User: The target is mouse mitochondrial cytochrome c oxidase subunit 5A: SHGSHETDEEFDARWVTYFNKPDIDAWELRKGMNTLVGYDLVPEPKIIDAALRACRRLNDFASAVRILEVVKDKAGPHKEIYPYVIQELRPTLNELGISTPEELGLDKV

The starting nanobody, numbered sequentially along its chain: QLQLVESGGGLVQAGGSMRLSCAASRNSSSYFTGWHRQAPGKQRELVAKILYKYTDYADSVKGRFTISRDNTKNTVYLQMNSLKVEDTAVYYCAAIYIRTPPEYWGQGTQVTVSS

Predicted structure:
């Protein structure tokens, strides 16, 4: 559960807005990601998309890779979730020049 | 809450075909949906699963069973061809919602393959 009475749509919009802040700084990016990791859920691809774009604006490649590793970890025993999320994000990853952990040889799958 | 309703089971002759349906109560585009079966005295086993174009099958059914999805109907199908007596089981539909990955299960549908 991601909170009290917030709908999934409201949750997603709030987080997309958070990461799409044009002048988001490194502290805000880190804070947002840490908060998001605390929820017992796998973030929808559109939230991850916004976070990756924030990483690009900050030239923070390491955080981008870490975000993808977090998605893999949040899937737990459901090994199909991470590949699906990567498939949904592929256009964004290509546009932003971001390599997946697997493409960098860091993967454990 | 996601609800899954199986249909299409019944009695069929060996060598015959049957199509199972798993209707979801909500939009199923974000669900990993699979079919499991449990024969009398045996443990439940995965038969097939699908998300998008990603499909996977148990070795015992490869080439005979096909899983597919119709997103306009929130329904996943299992087409079972060349049925054998050993395919007799209760078939269960299961789904994992990507946002909160607990498993959801249907009540099951009986498939009986007679010689």
């Amino acid at each position: 559960s991601h909170g009290s009475h917030e709908t999934d749509e409201e949750f997603d919009a709030r987080w997309v807005t958070y990461f799409n802040k044009p002048d988001i700084d490194a502290w805000e990016l880190r804070k947002g990601m840490n908060t998001l990791v605390g929820y017992d859920l796998v973030p929808e691809p559109k939230i991850i998309d916004a976070a990756l774009r924030a990483c690009r604006r900050l030239n923070d490649f390491a955080s981008a890779v870490r975000i993808l590793e977090v998605v893999k970890d949040k899937a737990g025993p459901h090994k199909e979730i991470y590949p699906y999320v990567i498939q949904e994000l592929r256009p964004t990853l290509n546009e932003l020049g971001i390599s997946t952990p697997e493409e960098l040889g860091l993967d454990k799958v | 809450q996601l609800q899954l309703v199986e249909s299409g089971g019944g009695l069929v002759q060996a060598g015959g075909s049957m199509r199972l349906s798993c209707a979801a109560s909500r939009n199923s585009s974000s669900y990993f949906t699979g079919w499991h079966r449990q024969a009398p005295g045996k443990q439940r086993e995965l038969v097939a699963k699908i998300l998008y174009k990603y499909t996977d099958y148990a070795d015992s059914v490869k080439g005979r069973f096909t899983i597919s999805r119709d997103n306009t109907k929130n329904t996943v199908y299992l087409q079972m061809n060349s049925l054998k007596v050993e395919d007799t089981a209760v078939y269960y539909c299961a789904a994992i919602y990507i946002r909160t990955p607990p498993e959801y299960w249907g009540q099951g549908t009986q498939v009986t393959v007679s010689s």

Reply: Every structure and change in binding here is predicted, not measured.

User: What happens if the binder takes leucine 51 to tyrosine in CDR2, with tyrosine 97 to arginine and isoleucine 98 to tyrosine in CDR3?

Reply: The starting design has no reliable placement on the target, so its contacts are unknown. This trial probably ranks lower. Its placement is also uncertain, and the start remains the current lead.

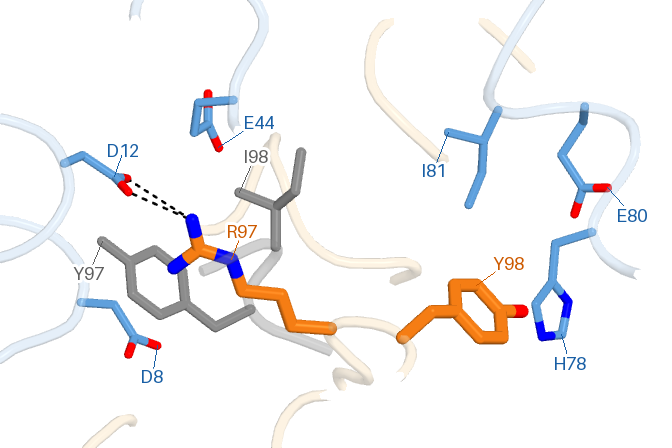
Isoleucine 98 to tyrosine and tyrosine 97 to arginine are overlaid near target Asp8, Glu44 and His78, with old side chains gray, new ones orange and target residues blue. Here and below, any dashes link polar atoms that lie close in one sampled model; the text goes by what most predictions agree on, which may be fewer bonds.

User: And serine 30 to asparagine, in CDR1?

Reply: Ser30 has no known partner. The swap is computed to be probably unfavorable and is dropped, with no dependable structure to explain why.

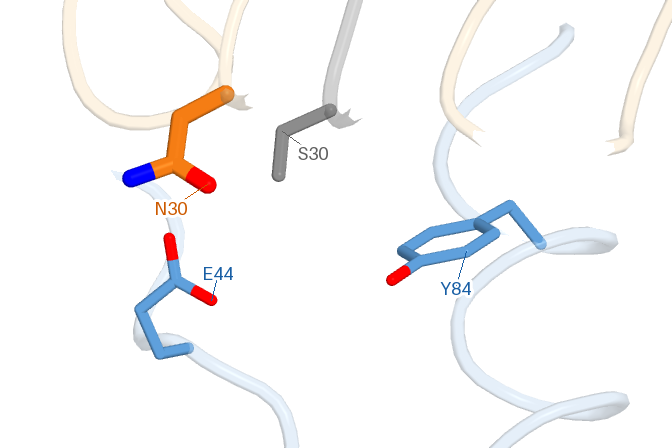
Serine 30 to asparagine is shown with target Glu44 and Tyr84.

User: What about phenylalanine 32 to leucine in CDR1 and tyrosine 54 to histidine in CDR2?

Reply: Neither original ring has contacts that can be assigned. The pair is predicted to bind better and becomes the current lead. Leu32 rests against target Glu80 and Tyr84. His54 meets target Tyr84, Gln87 and Glu88, hydrogen bonding to Gln87 and the Glu88 backbone. Smaller side chains may fit this helix more easily, though neither swap can be credited alone.

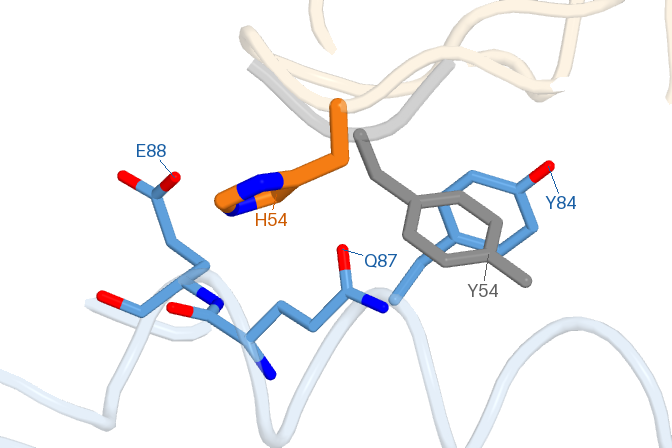
Tyrosine 54 to histidine is overlaid beside target Tyr84, Gln87 and Glu88.

User: Next, tyrosine 52 to asparagine and histidine 54 to serine in CDR2, with threonine 100 to histidine in CDR3?

Reply: Tyr52 lies against target Pro45 and Glu88, His54 holds the helix, and Thr100 grazes target Asp40. The trial ranks about level and is not kept. Asn52 and Ser54 still reach target Glu88, and His100 engages target Asp40 and Leu41, but binder Lys53 loses its salt bridge to Glu88. Gains and losses may cancel.

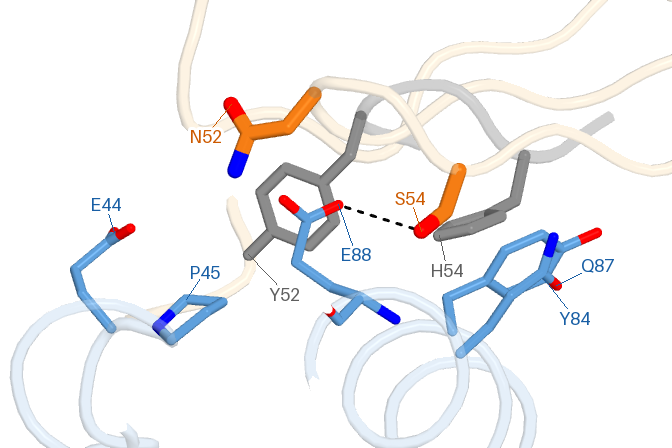
Histidine 54 to serine and tyrosine 52 to asparagine appear with target Pro45, Gln87 and Glu88.

User: How does aspartate 56 to tyrosine fare, in CDR2?

Reply: Asp56 hydrogen bonds to target Tyr84. Predicted binding is essentially unchanged, so aspartate stays. Tyr56 only brushes that ring, and His54 loses its bond to target Gln87. New contacts, including a salt bridge from binder Lys49 to target Glu80, may compensate.

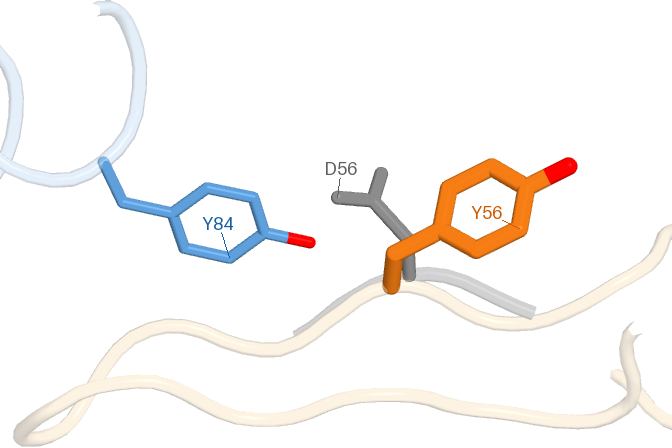
Aspartate 56 to tyrosine is drawn beside target Tyr84.

User: Serine 30 to asparagine together with tyrosine 52 to tryptophan?

Reply: Ser30 hydrogen bonds to target Glu44, while Tyr52 touches target Pro45 and Glu88. This combination is predicted to bind worse and is discarded. It cannot be placed reliably, so contacts offer no explanation.

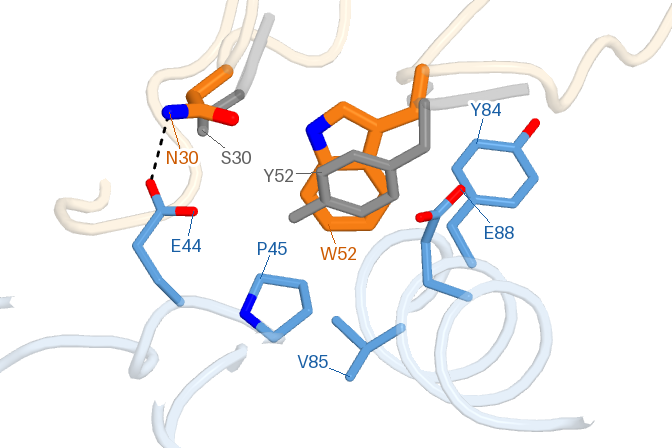
Tyrosine 52 to tryptophan and serine 30 to asparagine appear with target Glu44, Pro45 and Glu88.

User: What of aspartate 56 to valine with arginine 99 to asparagine, in CDR3?

Reply: Asp56 bonds to target Tyr84, and Arg99 forms salt bridges with target Asp8, Asp12 and Glu44. The trial ranks far lower and is rejected, with no clear binding arrangement. Removing a positive charge from that acidic cluster is a plausible cause, though valine may contribute.

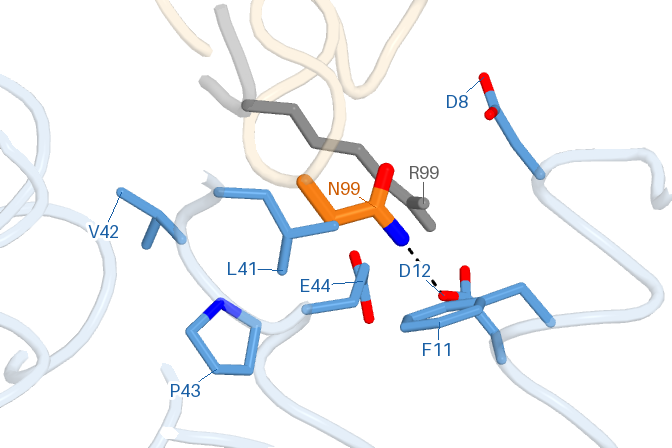
Arginine 99 to asparagine is shown among target Asp8, Asp12, Val42 and Glu44.

User: And tyrosine 52 to arginine, lysine 53 to tyrosine and histidine 54 to methionine?

Reply: All three original residues contact target Glu88, Lys53 through a salt bridge. These swaps are expected to reduce affinity sharply, so the current lead stands. The new contacts are uncertain, but replacing three neighbors may disrupt CDR2's fit against the helix.

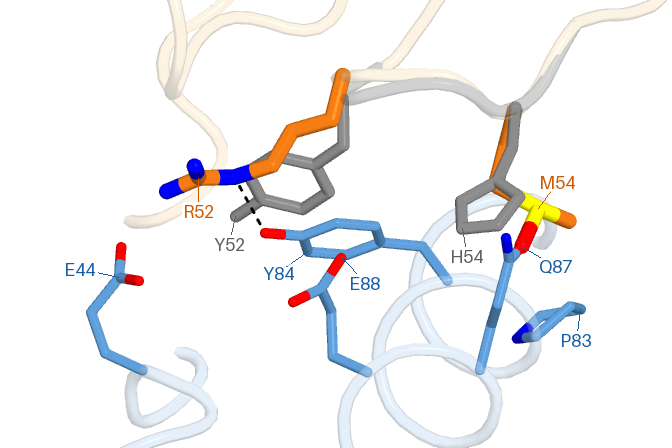
Histidine 54 to methionine and tyrosine 52 to arginine are overlaid near target Tyr84, Gln87 and Glu88.

User: How about tyrosine 52 to tryptophan with lysine 53 to serine?

Reply: Tyr52 sits against target Pro45 and Glu88, and Lys53 pairs with that glutamate. The result is computed to be favorable, and both swaps carry forward. Trp52 spans target Pro45, Tyr84, Val85 and Glu88, while Ser53 scarcely reaches Glu88. The larger ring may bury more nonpolar surface. Since tryptophan ranks lower when paired with Asn30 and Lys53, any benefit seems to depend on context.

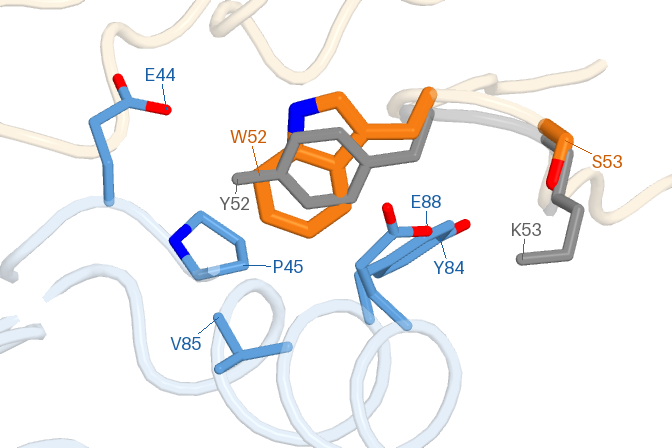
Tyrosine 52 to tryptophan and lysine 53 to serine appear with target Pro45, Tyr84, Val85 and Glu88.

User: Serine 30 to asparagine, plus tyrosine 97 to glutamine and proline 101 to leucine in CDR3?

Reply: Ser30 hydrogen bonds to target Glu44, Tyr97 to target Asp8, and the Pro101 backbone to target His78. This trial ranks higher and becomes the current lead. Asn30 keeps the Glu44 bond, Gln97 skims Asp8, and Leu101 nestles against target Ala75 and His78, while binder Ile98 loses some packing. Leucine's nonpolar contact may help, but its effect is not isolated.

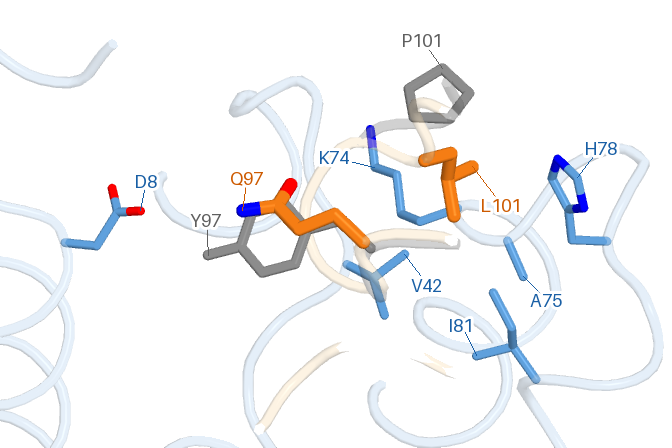
Proline 101 to leucine and tyrosine 97 to glutamine are drawn with target Asp8, Ala75 and His78.

User: What about leucine 32 to methionine, with lysine 49 to leucine in CDR2?

Reply: Both original residues lean on target Tyr84, and Leu32 also on target Glu80. The variant is predicted to bind far worse and is set aside. It has no trustworthy placement; disturbed packing around Tyr84 is one possible reason.

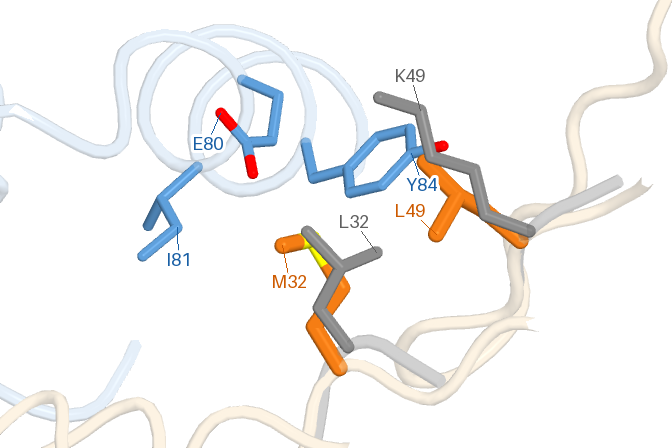
Leucine 32 to methionine and lysine 49 to leucine appear near target Glu80, Ile81 and Tyr84.

User: Isoleucine 98 to valine alone?

Reply: Ile98 makes only glancing contact with target Val42, Glu44 and Ile81. The swap is expected to enhance affinity slightly and is kept. Val98 settles against target Val42, suggesting that the shorter branched side chain fits this loop more neatly.

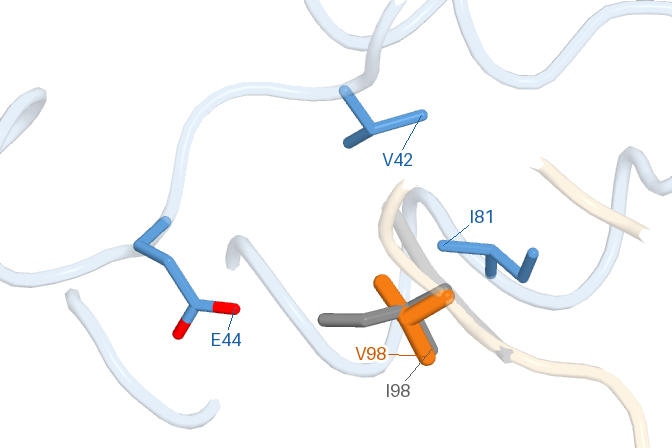
Isoleucine 98 to valine is shown with target Val42, Glu44 and Ile81.

User: Proline 102 to serine, in CDR3?

Reply: Pro102 has no lasting contact with the target. The ranking hardly moves, and proline stays. Serine finds no partner either, which may explain the indifference, although binder Leu101 gains packing and Arg99 loses its bridge to target Glu44.

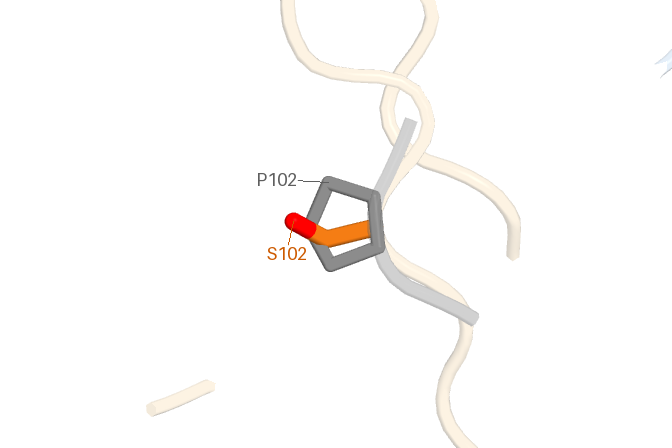
Proline 102 to serine is shown with no target residue close enough to draw.

User: And serine 53 to arginine, histidine 54 to phenylalanine and proline 102 to glutamate?

Reply: Ser53 and Pro102 lack steady partners, while His54 lies along the helix and hydrogen bonds to target Glu88. The trial is computed to be roughly neutral and is not adopted. Arg53 forms a salt bridge with that glutamate, perhaps offsetting the hydrogen bonds that Phe54 loses while preserving the packing.

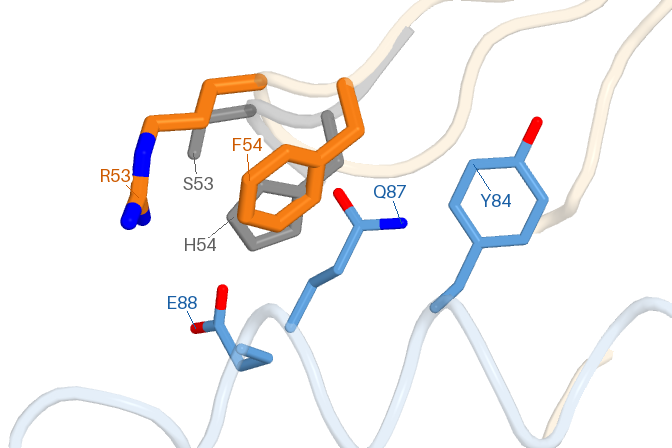
Histidine 54 to phenylalanine and serine 53 to arginine appear beside target Tyr84, Gln87 and Glu88.

User: Which design ranks highest, and what does this target want?

Reply: It carries Asn30, Leu32, Trp52, Ser53, His54, Gln97, Val98 and Leu101, and is predicted to bind far better than the start: QLQLVESGGGLVQAGGSMRLSCAASRNSSNYLTGWHRQAPGKQRELVAKILWSHTDYADSVKGRFTISRDNTKNTVYLQMNSLKVEDTAVYYCAAIQVRTLPEYWGQGTQVTVSS

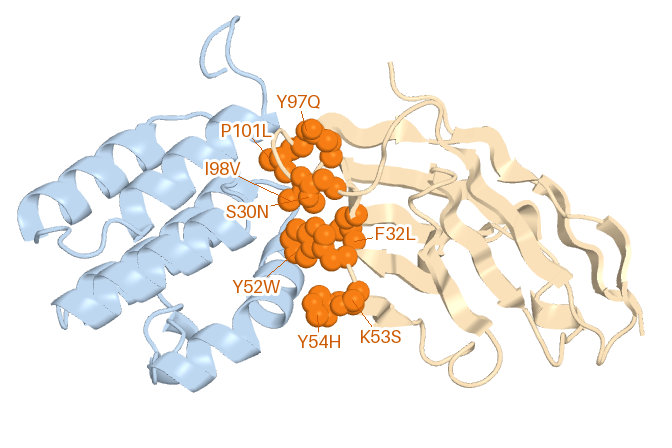
The whole complex shows the target in pale blue and the binder in pale orange, with changed side chains as orange spheres.

The predictions favor covering the target helix around Tyr84 with binder Leu32, Lys49 and Leu51, a large aromatic at 52 and a hydrogen-bonding ring at 54. They also favor positive Arg99 facing the target's acidic cluster, a hydrogen-bond donor at 30 for target Glu44, a compact nonpolar residue at 98 against target Val42, and aliphatic side chains at 96 and 101 beside target His78.

Binder positions 53 and 102 look more tolerant. The predictions argue against combinations that remove Arg99, replace Leu32 and Lys49 together, or put arginine, tyrosine and methionine across 52 to 54. Most swaps come in groups, so these preferences may depend on their neighbors.